A nanobody on the edge of ribosomal protein bL21, one variant at a time

The target is bL21, a protein of the large ribosomal subunit, and the surface in question is a strand edge with a loop beside it. The strand alternates greasy and charged side chains; the loop is mostly small, apolar residues with charged ones at either end. A binder here has to cover the greasy part while finding partners for the charges. The binder is a nanobody, numbered sequentially along the chain shown. Everything below, structures and outcomes alike, is computed from predicted complexes; nothing was measured, and whether any design really binds is unknown.

Target sequence: MYAIVRSGGRQHKVAVGDVLEIDKVAAEAGSELRLQPLLLVDGESVTSDLDSLSKVSVTAEVIAETKGPKIRILKFKNKTGYRKRQGHRQRHTQVKVTGIES

Starting nanobody: QVQLVESGGGLVQAGGSLRLSCAASGRTISNYDMAWFRQAPGKEREFVAAVLREGIEAYADSVKGRFTISRDNAKNTVFLQMNSLKPEDTAVYYCAAARRPSRYDSEESYDYWGQGTQVTVSS

A model of the two together, with the target as the first chain:
């Protein structure tokens, strides 16, 4: 059994025990979050309608905050005022799926 | 500016259910984190539940499994379904909205607040 969940414009295939990175959520490690399913697959059964999916619960526990790859906006030394340099790494929250229930 | 108006509160016996609504106006809530807080007499306001703009939900331990938060962006409305109510759930319930992501369980994260709706659970 697995679900498809959406975060940050991406879709993730998840099963219980899976670890994934979602867009940053300001939560302490150990916090429980419920992710929104787009699709549930349970053997031969596929659930995709909104009413049935509203009864599906995908639970995940926060593990840690992580940083994605650094996005290079400009290759230059660290300076201010003359060459604006923006080192940006998208922040993510690492979570472990603890349950998928319908 | 976002204006929030709660409704659906009332008196209910322990074990009963209520559904709170929070109607938003001024702006669509599609890009806001939305939450419910509650305040019992003589106590500090405490976090109940949040639904983030991407649909992630979080709950206080005391309500987990009994309460369900949801949003309907088309109706610009947030709901709190409260089941298996206990006398300890008696409080004024407030709807809140945050324009920027922050700690979902901290009242300081929320920019806009409703006036509240009273929920009273009798034993």
């Amino acid at each position: 059994m697995y679900a498809i969940v959406r975060s940050g414009g991406r879709q993730h295939k998840v099963a219980v025990g899976d670890v994934l990175e979602i867009d940053k959520v300001a939560a302490e490690a150990g916090s429980e979050l419920r992710l929104q399913p787009l699709l549930l697959v349970d053997g031969e059964s596929v659930t995709s309608d909104l009413d049935s999916l509203s009864k599906v619960s995908v639970t995940a526990e926060v593990i840690a905050e992580t940083k994605g790859p650094k996005i290079r906006i400009l290759k230059f030394k660290n300076k201010t005022g003359y060459r604006k340099r923006q080192g940006h790494r998208q922040r993510h929250t690492q979570v472990k799926v603890t349950g998928i229930e319908s | 500016q976002v204006q929030l108006v709660e409704s659906g509160g009332g008196l209910v016996q322990a074990g009963g259910s209520l559904r709170l609504s929070c109607a938003a106006s001024g702006r669509t809530i599609s890009n806001y984190d939305m939450a419910w807080f509650r305040q019992a007499p003589g106590k500090e306001r405490e976090f109940v539940a949040a639904v983030l703009r991407e649909g992630i939900e979080a709950y206080a331990d005391s309500v987990k499994g009994r309460f369900t938060i949801s949003r309907d962006n088309a109706k610009n409305t947030v709901f709190l379904q409260m089941n298996s109510l206990k006398p300890e759930d008696t409080a004024v319930y407030y709807c809140a909205a945050a324009r920027r992501p922050s700690r979902y369980d901290s009242e300081e994260s929320y920019d806009y607040w409703g006036q509240g709706t009273q929920v009273t659970v009798s034993s």

In the starting model, two loops of the nanobody do most of the work. From CDR2, Leu52 rests on the target's Val25, Ile56 covers Leu33 and Leu35, and Glu57 pairs with Arg34 backbone to backbone. Glu54 hydrogen-bonds to the backbone of Gly8 but sits near Asp23, which is also negative. From CDR3, Arg103 forms a salt bridge with Glu28, and Tyr104 lies over Val25, Ala27 and Leu33. Framework Lys64 pairs with Glu32.

The first variant is Leu52Asn/Arg103Ile. It changes the CDR2 residue on Val25 and the CDR3 residue that touches Ala26 and pairs with Glu28. It is expected to be a much weaker binder, so the starting design remains the working design. Neither new side chain is placed reliably. A polar Asn against greasy Val25 may be part of the problem, but the two mutations can't be separated.

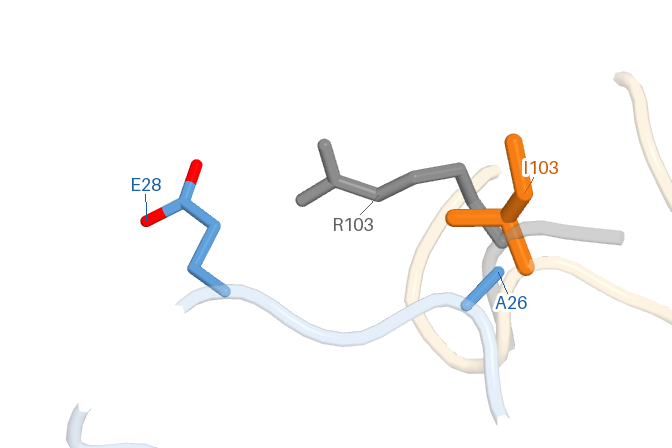
Arg103Ile, with the old side chain in gray, the new one in orange and the target's Ala26 and Glu28 in blue. The close-ups each come from a single predicted structure, whose polar contacts are dashed; a bond that most other predictions lack is treated as absent in the text.

Next comes Glu57Ser/Tyr104Asp. Glu57 lies along the target's Arg34, while Tyr104 covers Val25, Ala27 and Leu33. The variant is predicted to bind far worse, and the working design stands. No trustworthy contacts emerge for either residue. Asp puts a negative charge where an aromatic ring met apolar side chains, a plausible source of trouble, though Ser57 may share the blame.

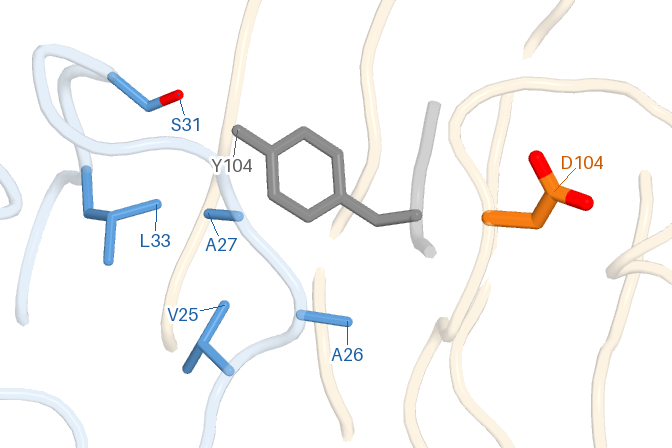
Tyr104Asp laid onto the earlier pose, near the target's Val25, Ala26, Ala27, Ser31 and Leu33.

Glu57Asp/Ala58Pro stays within CDR2. Asp keeps the negative charge of Glu57 on a shorter side chain; Ala58, next door, makes only slight contact with the target's Glu32 and Leu33. In silico, the variant underperforms by a wide margin and is set aside. The model gives no dependable position for either residue. Proline's rigidity may disturb the loop, but the shorter Asp could matter too.

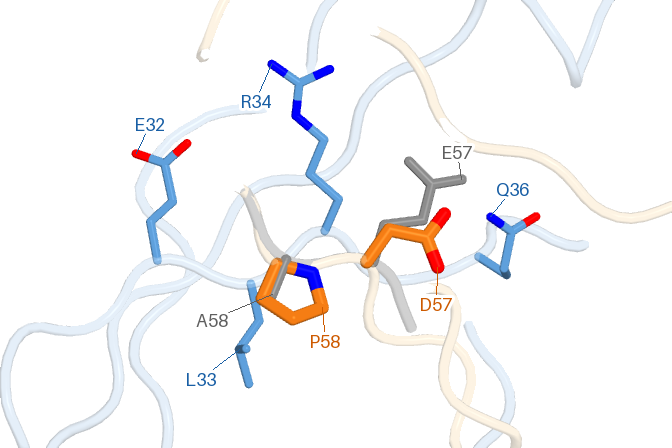
Glu57Asp and Ala58Pro laid onto the earlier pose, near the target's Glu32, Leu33, Arg34 and Gln36.

Glu57Trp tests the same position alone, replacing a charged side chain with a large aromatic one beside Arg34. The mutation is expected to hurt, and the working design is unchanged. Trp57 keeps the backbone hydrogen bond and the contact with Arg34, and also reaches Gln36, where Gly55 gains a backbone hydrogen bond. Tyr104, however, loses its contact with Leu33. Losing the negative charge next to Arg34 probably costs more than the extra surface returns.

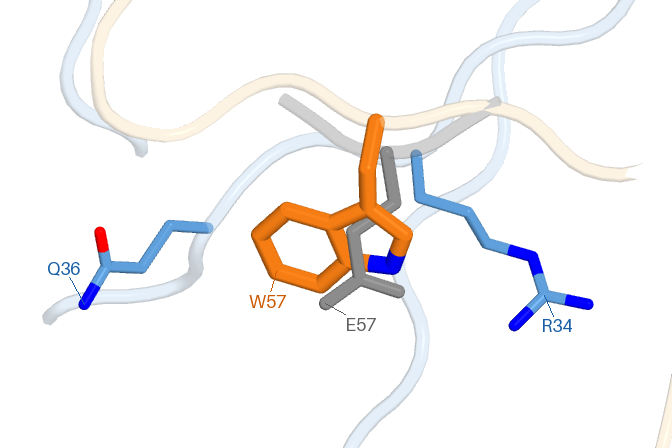
Glu57Trp beside the target's Arg34 and Gln36.

Ile56Phe/Glu57Tyr places two aromatics side by side. Ile56 sits on the target's Leu33 and Leu35, and Glu57 on Arg34. This variant is expected to be a far weaker binder, and it is not carried forward. Its contacts can't be read with confidence. Tyr57 again lacks the charge that suits Arg34, but Phe56 changed at the same time, so its own effect stays unknown.

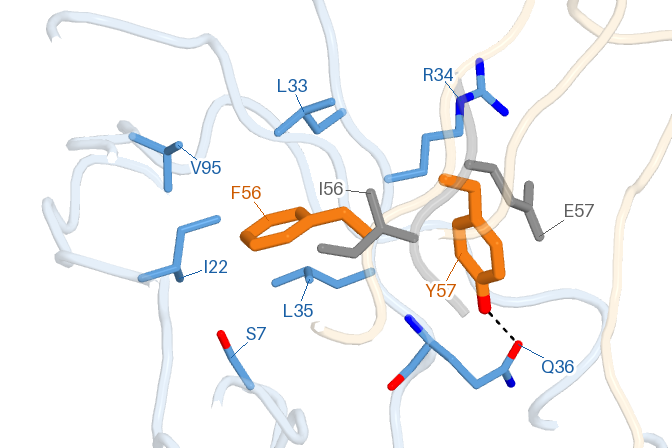
Ile56Phe and Glu57Tyr, near the target's Ser7, Ile22, Leu33, Arg34, Leu35, Gln36 and Val95.

Gly55Phe/Arg103Gln works on both loops. Gly55 only grazes the target's Arg34 and Gln36; Arg103 touches Ala26 and holds the salt bridge with Glu28. The pair outperforms the working design in silico and replaces it. Gln103 gives up the salt bridge, but its side chain hydrogen-bonds to the backbone of Glu28 and it lies against Ala27 and Glu28. Phe55 makes only light contact, now including Arg6. Nearby, Pro101 meets Ala26 and Tyr104 meets Ser31. Gln's uncharged, hydrogen-bonding side chain may suit this spot, but the gain belongs to the pair.

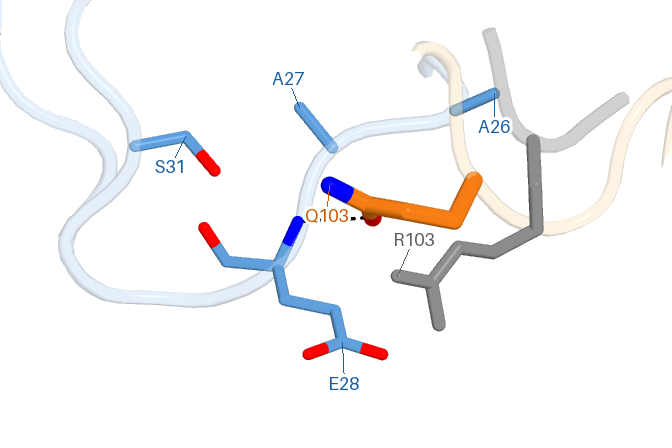
Arg103Gln, near the target's Ala26, Ala27, Glu28 and Ser31.

Leu52Phe returns to the CDR2 residue on Val25, exchanging one greasy side chain for a larger, aromatic one. It is predicted to bind better and becomes the working design. Phe52 covers both Val25 and Ala26. Elsewhere, Glu54 forms a backbone hydrogen bond with Gly8, and Ile56 reaches Ile22. The likely reason is simple: a larger apolar side chain covers more of an apolar patch.

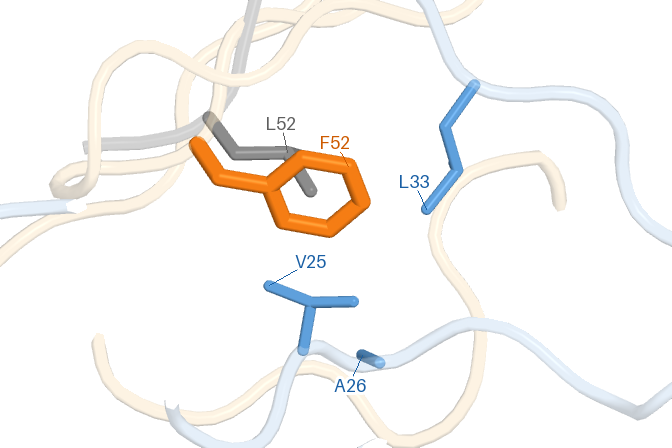
Leu52Phe over the target's Val25, Ala26 and Leu33.

Phe52His/Tyr104Phe alters an aromatic in each loop. Phe52 covers Val25 and Ala26; Tyr104 has a backbone hydrogen bond with Ala26 and rests on Ala27 and Ser31. The variant is expected to be a much weaker binder, leaving the working design in place. His52 keeps Val25 but loses Ala26, while Phe104 holds all of Tyr104's contacts and adds Ala26. Glu54 trades its backbone bond with Gly8 for one from its side chain, and Phe55 comes away from Arg6. His is more polar than Phe, which may suit this patch poorly, though this variant alone can't assign the loss.

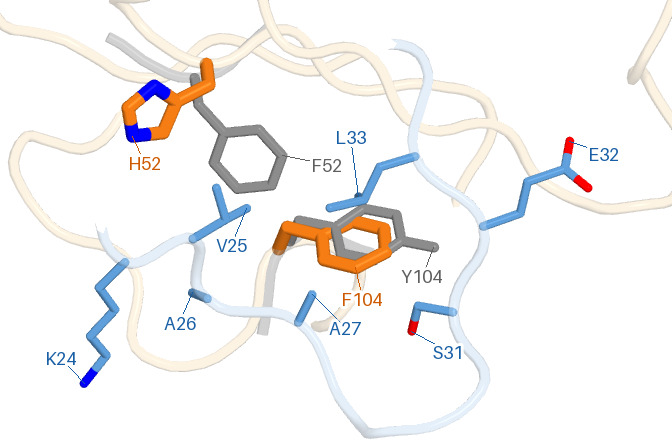
Phe52His and Tyr104Phe, near the target's Lys24, Val25, Ala26, Ala27, Ser31, Glu32 and Leu33.

Phe52Tyr keeps the ring over Val25 and Ala26 and adds a hydroxyl. It is predicted to bind worse, so Phe52 stays. Tyr52 retains both contacts and even gains a side-chain hydrogen bond to the backbone of Ala26. The contacts alone don't explain the loss; the cost of placing a polar group in a greasy spot is one possibility.

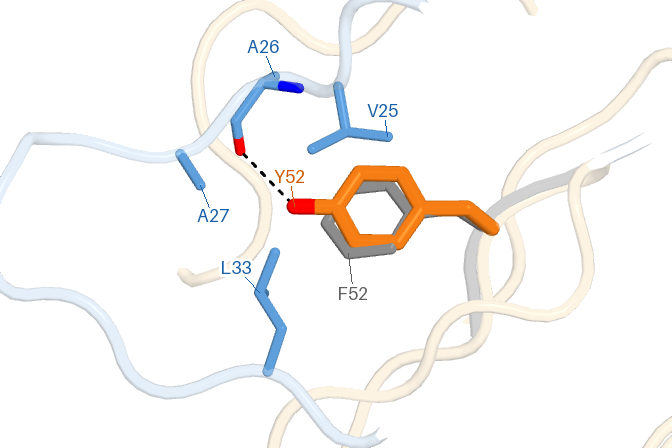
Phe52Tyr, near the target's Val25, Ala26, Ala27 and Leu33.

Tyr104Ser cuts the CDR3 aromatic down to a small polar side chain. Tyr104 rests on Ala27 and Ser31 and bonds to Ala26 through its backbone. The mutation is expected to hurt badly and goes no further. Ser104 keeps the backbone bond, adds a side-chain hydrogen bond to Ala26's backbone and touches Ala26, but it no longer covers Ala27 or Ser31. Gln103 gains a hydrogen bond to Glu28, while Tyr59 loses Arg34. The missing ring surface probably outweighs the new hydrogen bonds.

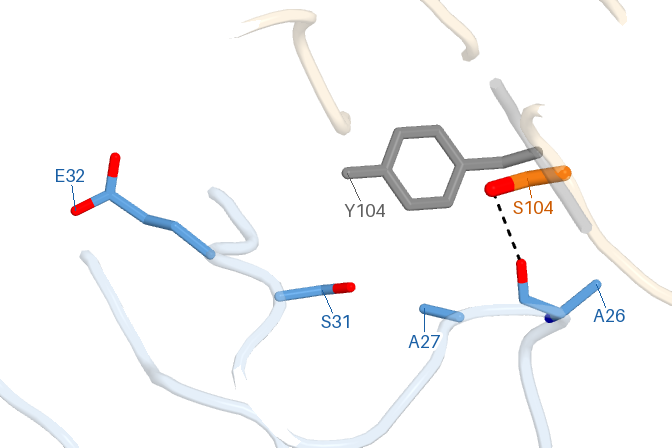
Tyr104Ser, near the target's Ala26, Ala27, Ser31 and Glu32.

Tyr104Phe, now on its own, removes only the hydroxyl from the residue over Ala27 and Ser31. In silico it performs about the same as the working design, which is kept. Every contact listed for Tyr104 survives, including the backbone bond with Ala26. The ring seems to matter here and the hydroxyl hardly at all. That also makes His52 the likelier culprit in the earlier double variant.

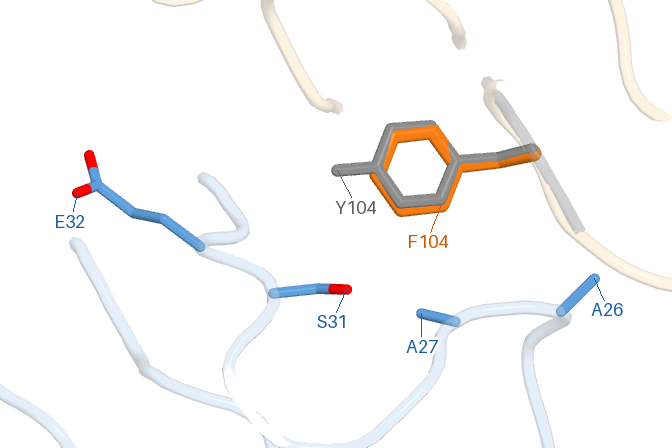
Tyr104Phe, near the target's Ala26, Ala27, Ser31 and Glu32.

Glu57Arg reverses the charge opposite the target's Arg34. In the working design, Glu57 now forms a salt bridge with that arginine as well as the backbone bond. The variant is predicted to bind far worse, and Glu57 remains. The model offers no reliable placement for Arg57. Two positive side chains facing each other would be expected to repel.

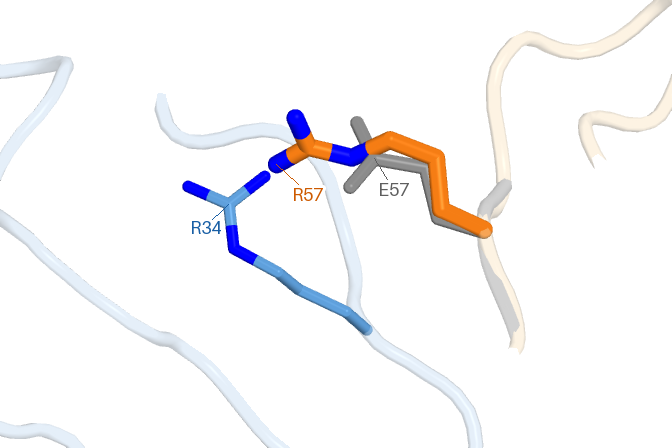
Glu57Arg laid onto the earlier pose, facing the target's Arg34.

Tyr104Asn puts a small amide in place of the ring over Ala27 and Ser31. It underperforms heavily in silico, and the working design holds. Where Asn104 settles is uncertain, so its contacts can't be compared. As with Ser, a small polar side chain can't supply the ring's apolar surface, which is the probable reason.

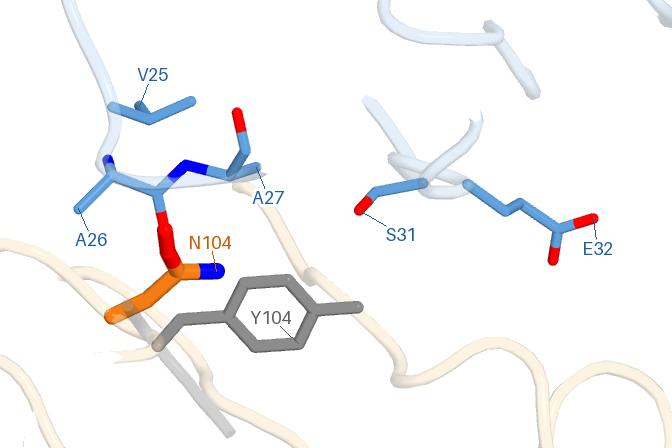
Tyr104Asn, near the target's Val25, Ala26, Ala27, Ser31 and Glu32.

Phe55Leu/Tyr104Glu changes the CDR2 aromatic resting on the target's Arg6 and the CDR3 aromatic over Ala27 and Ser31. It is expected to be a far weaker binder and is dropped. Neither residue is confidently positioned. Glu104 brings charge and no ring to an apolar spot, a likely contributor, but the share due to Leu55 is unknown.

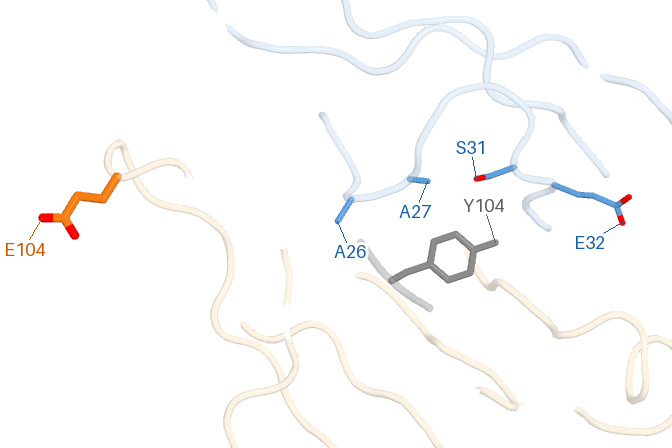
Tyr104Glu laid onto the earlier pose, near the target's Ala26, Ala27, Ser31 and Glu32.

Ser102Asn enlarges a CDR3 residue that makes only marginal contact with the target's Ala26. The predicted effect is close to nil, and the working design is retained. Asn102 stays just as marginal. With so little contact before or after, there is probably little here for a side chain to change.

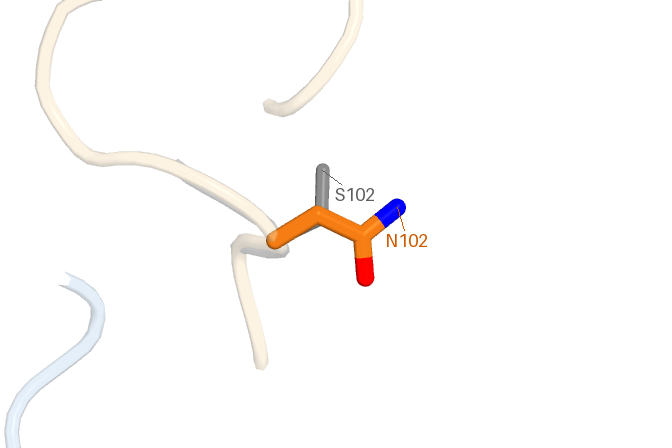
Ser102Asn, with no target residue close enough to be drawn.

Gln103Arg restores the starting residue in the improved background. Gln103 hydrogen-bonds to the backbone of Glu28 and rests against that residue. The variant is expected to be a weaker binder, so Gln103 is kept. Arg103 regains the salt bridge with Glu28 but loses the backbone hydrogen bond and the close packing. Here, opposite charge alone apparently doesn't make up for what Gln provides.

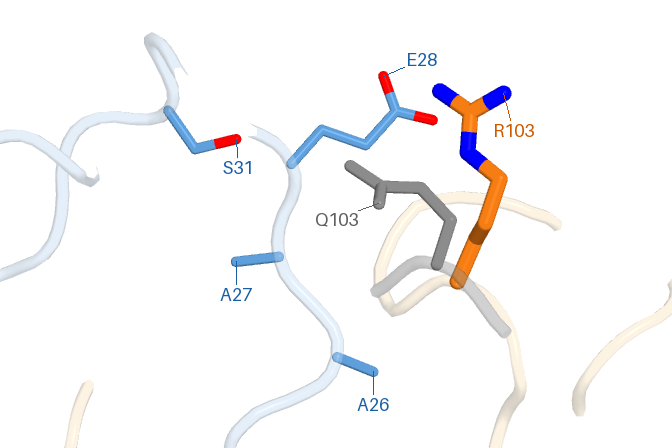
Gln103Arg, near the target's Ala26, Ala27, Glu28 and Ser31.

Phe52Tyr/Glu57Gln combines the hydroxyl already tried over Val25 and Ala26 with a neutral version of Glu57, the partner of Arg34. It is predicted to bind much worse, and the working design stays put. Tyr52 again gains its hydrogen bond to Ala26's backbone, and Phe55 moves onto Gln36. Gln57 keeps the backbone bond and the packing on Arg34 but not the salt bridge. Since Phe52Tyr alone was less damaging, losing that charge probably adds to the harm.

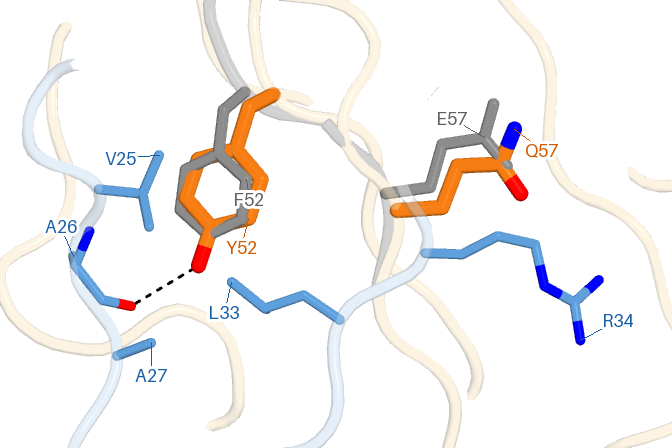
Phe52Tyr and Glu57Gln, near the target's Val25, Ala26, Ala27, Leu33 and Arg34.

Glu54Gln neutralizes the CDR2 residue that sits on Gly8, bonds to it through the backbone and lies near the negative Asp23. The mutation is expected to help, and the variant becomes the working design. Gln54 keeps both contacts with Gly8, and its side chain now hydrogen-bonds to the backbone of Asp23 and Lys24. An uncharged amide avoids crowding Asp23 with a like charge, which probably favors these bonds.

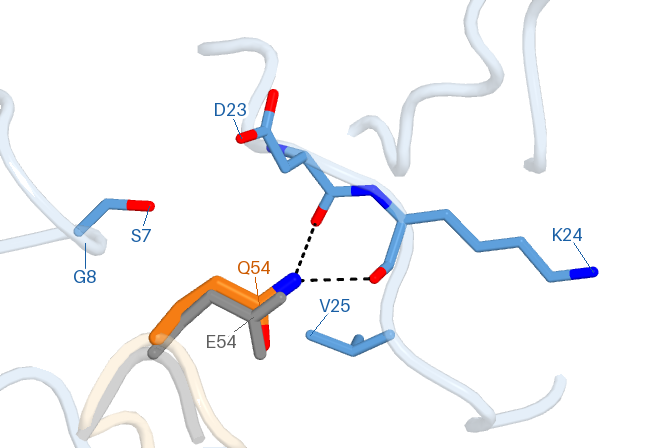
Glu54Gln, near the target's Ser7, Gly8, Asp23, Lys24 and Val25.

This last variant is the best of the series. It carries Leu52Phe, Glu54Gln, Gly55Phe and Arg103Gln, and is predicted to bind far better than the starting nanobody.

Final nanobody: QVQLVESGGGLVQAGGSLRLSCAASGRTISNYDMAWFRQAPGKEREFVAAVFRQFIEAYADSVKGRFTISRDNAKNTVFLQMNSLKPEDTAVYYCAAARRPSQYDSEESYDYWGQGTQVTVSS

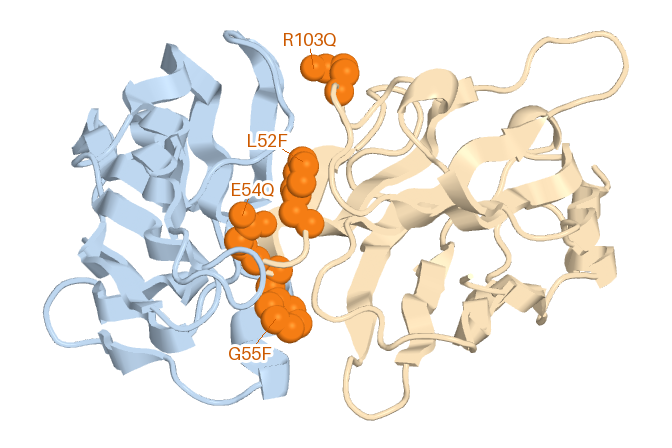
The whole final complex, with the target in pale blue, the binder in pale orange and the side chains that differ from the start as orange spheres.

What does this surface want from a binder? The predictions favor an apolar aromatic at position 52, over Val25 and Ala26: Phe does better than Leu, while Tyr is worse, and Asn and His appear only in failed pairs. Position 104 calls for an aromatic ring over Ala27 and Ser31. Tyr and Phe are nearly interchangeable, whereas small polar residues are strongly disfavored and acidic ones fared badly in combination.

Position 57 favors Glu, opposite Arg34. Trp and Arg each hurt alone, and no paired replacement succeeded, not even Asp, though its proline neighbor clouds that result. Positions 54 and 103 favor Gln, whose neutral side chain can hydrogen-bond to the target's backbone, near Asp23 in one case and at Glu28 in the other. A charge nearby is therefore not always best answered with a charge.

Some positions remain open. Phe55 arrived in a successful pair and was never tested alone, so its value is unproven. Ile56 covers Ile22, Leu33 and Leu35 in the final model, but its one replacement came with a change at 57. Position 102 seems indifferent. Overall, the predictions favor apolar rings on the greasy patch, a negative charge for Arg34 and neutral hydrogen-bonding side chains beside the acidic residues, and they advise against polar or charged groups where the rings sit.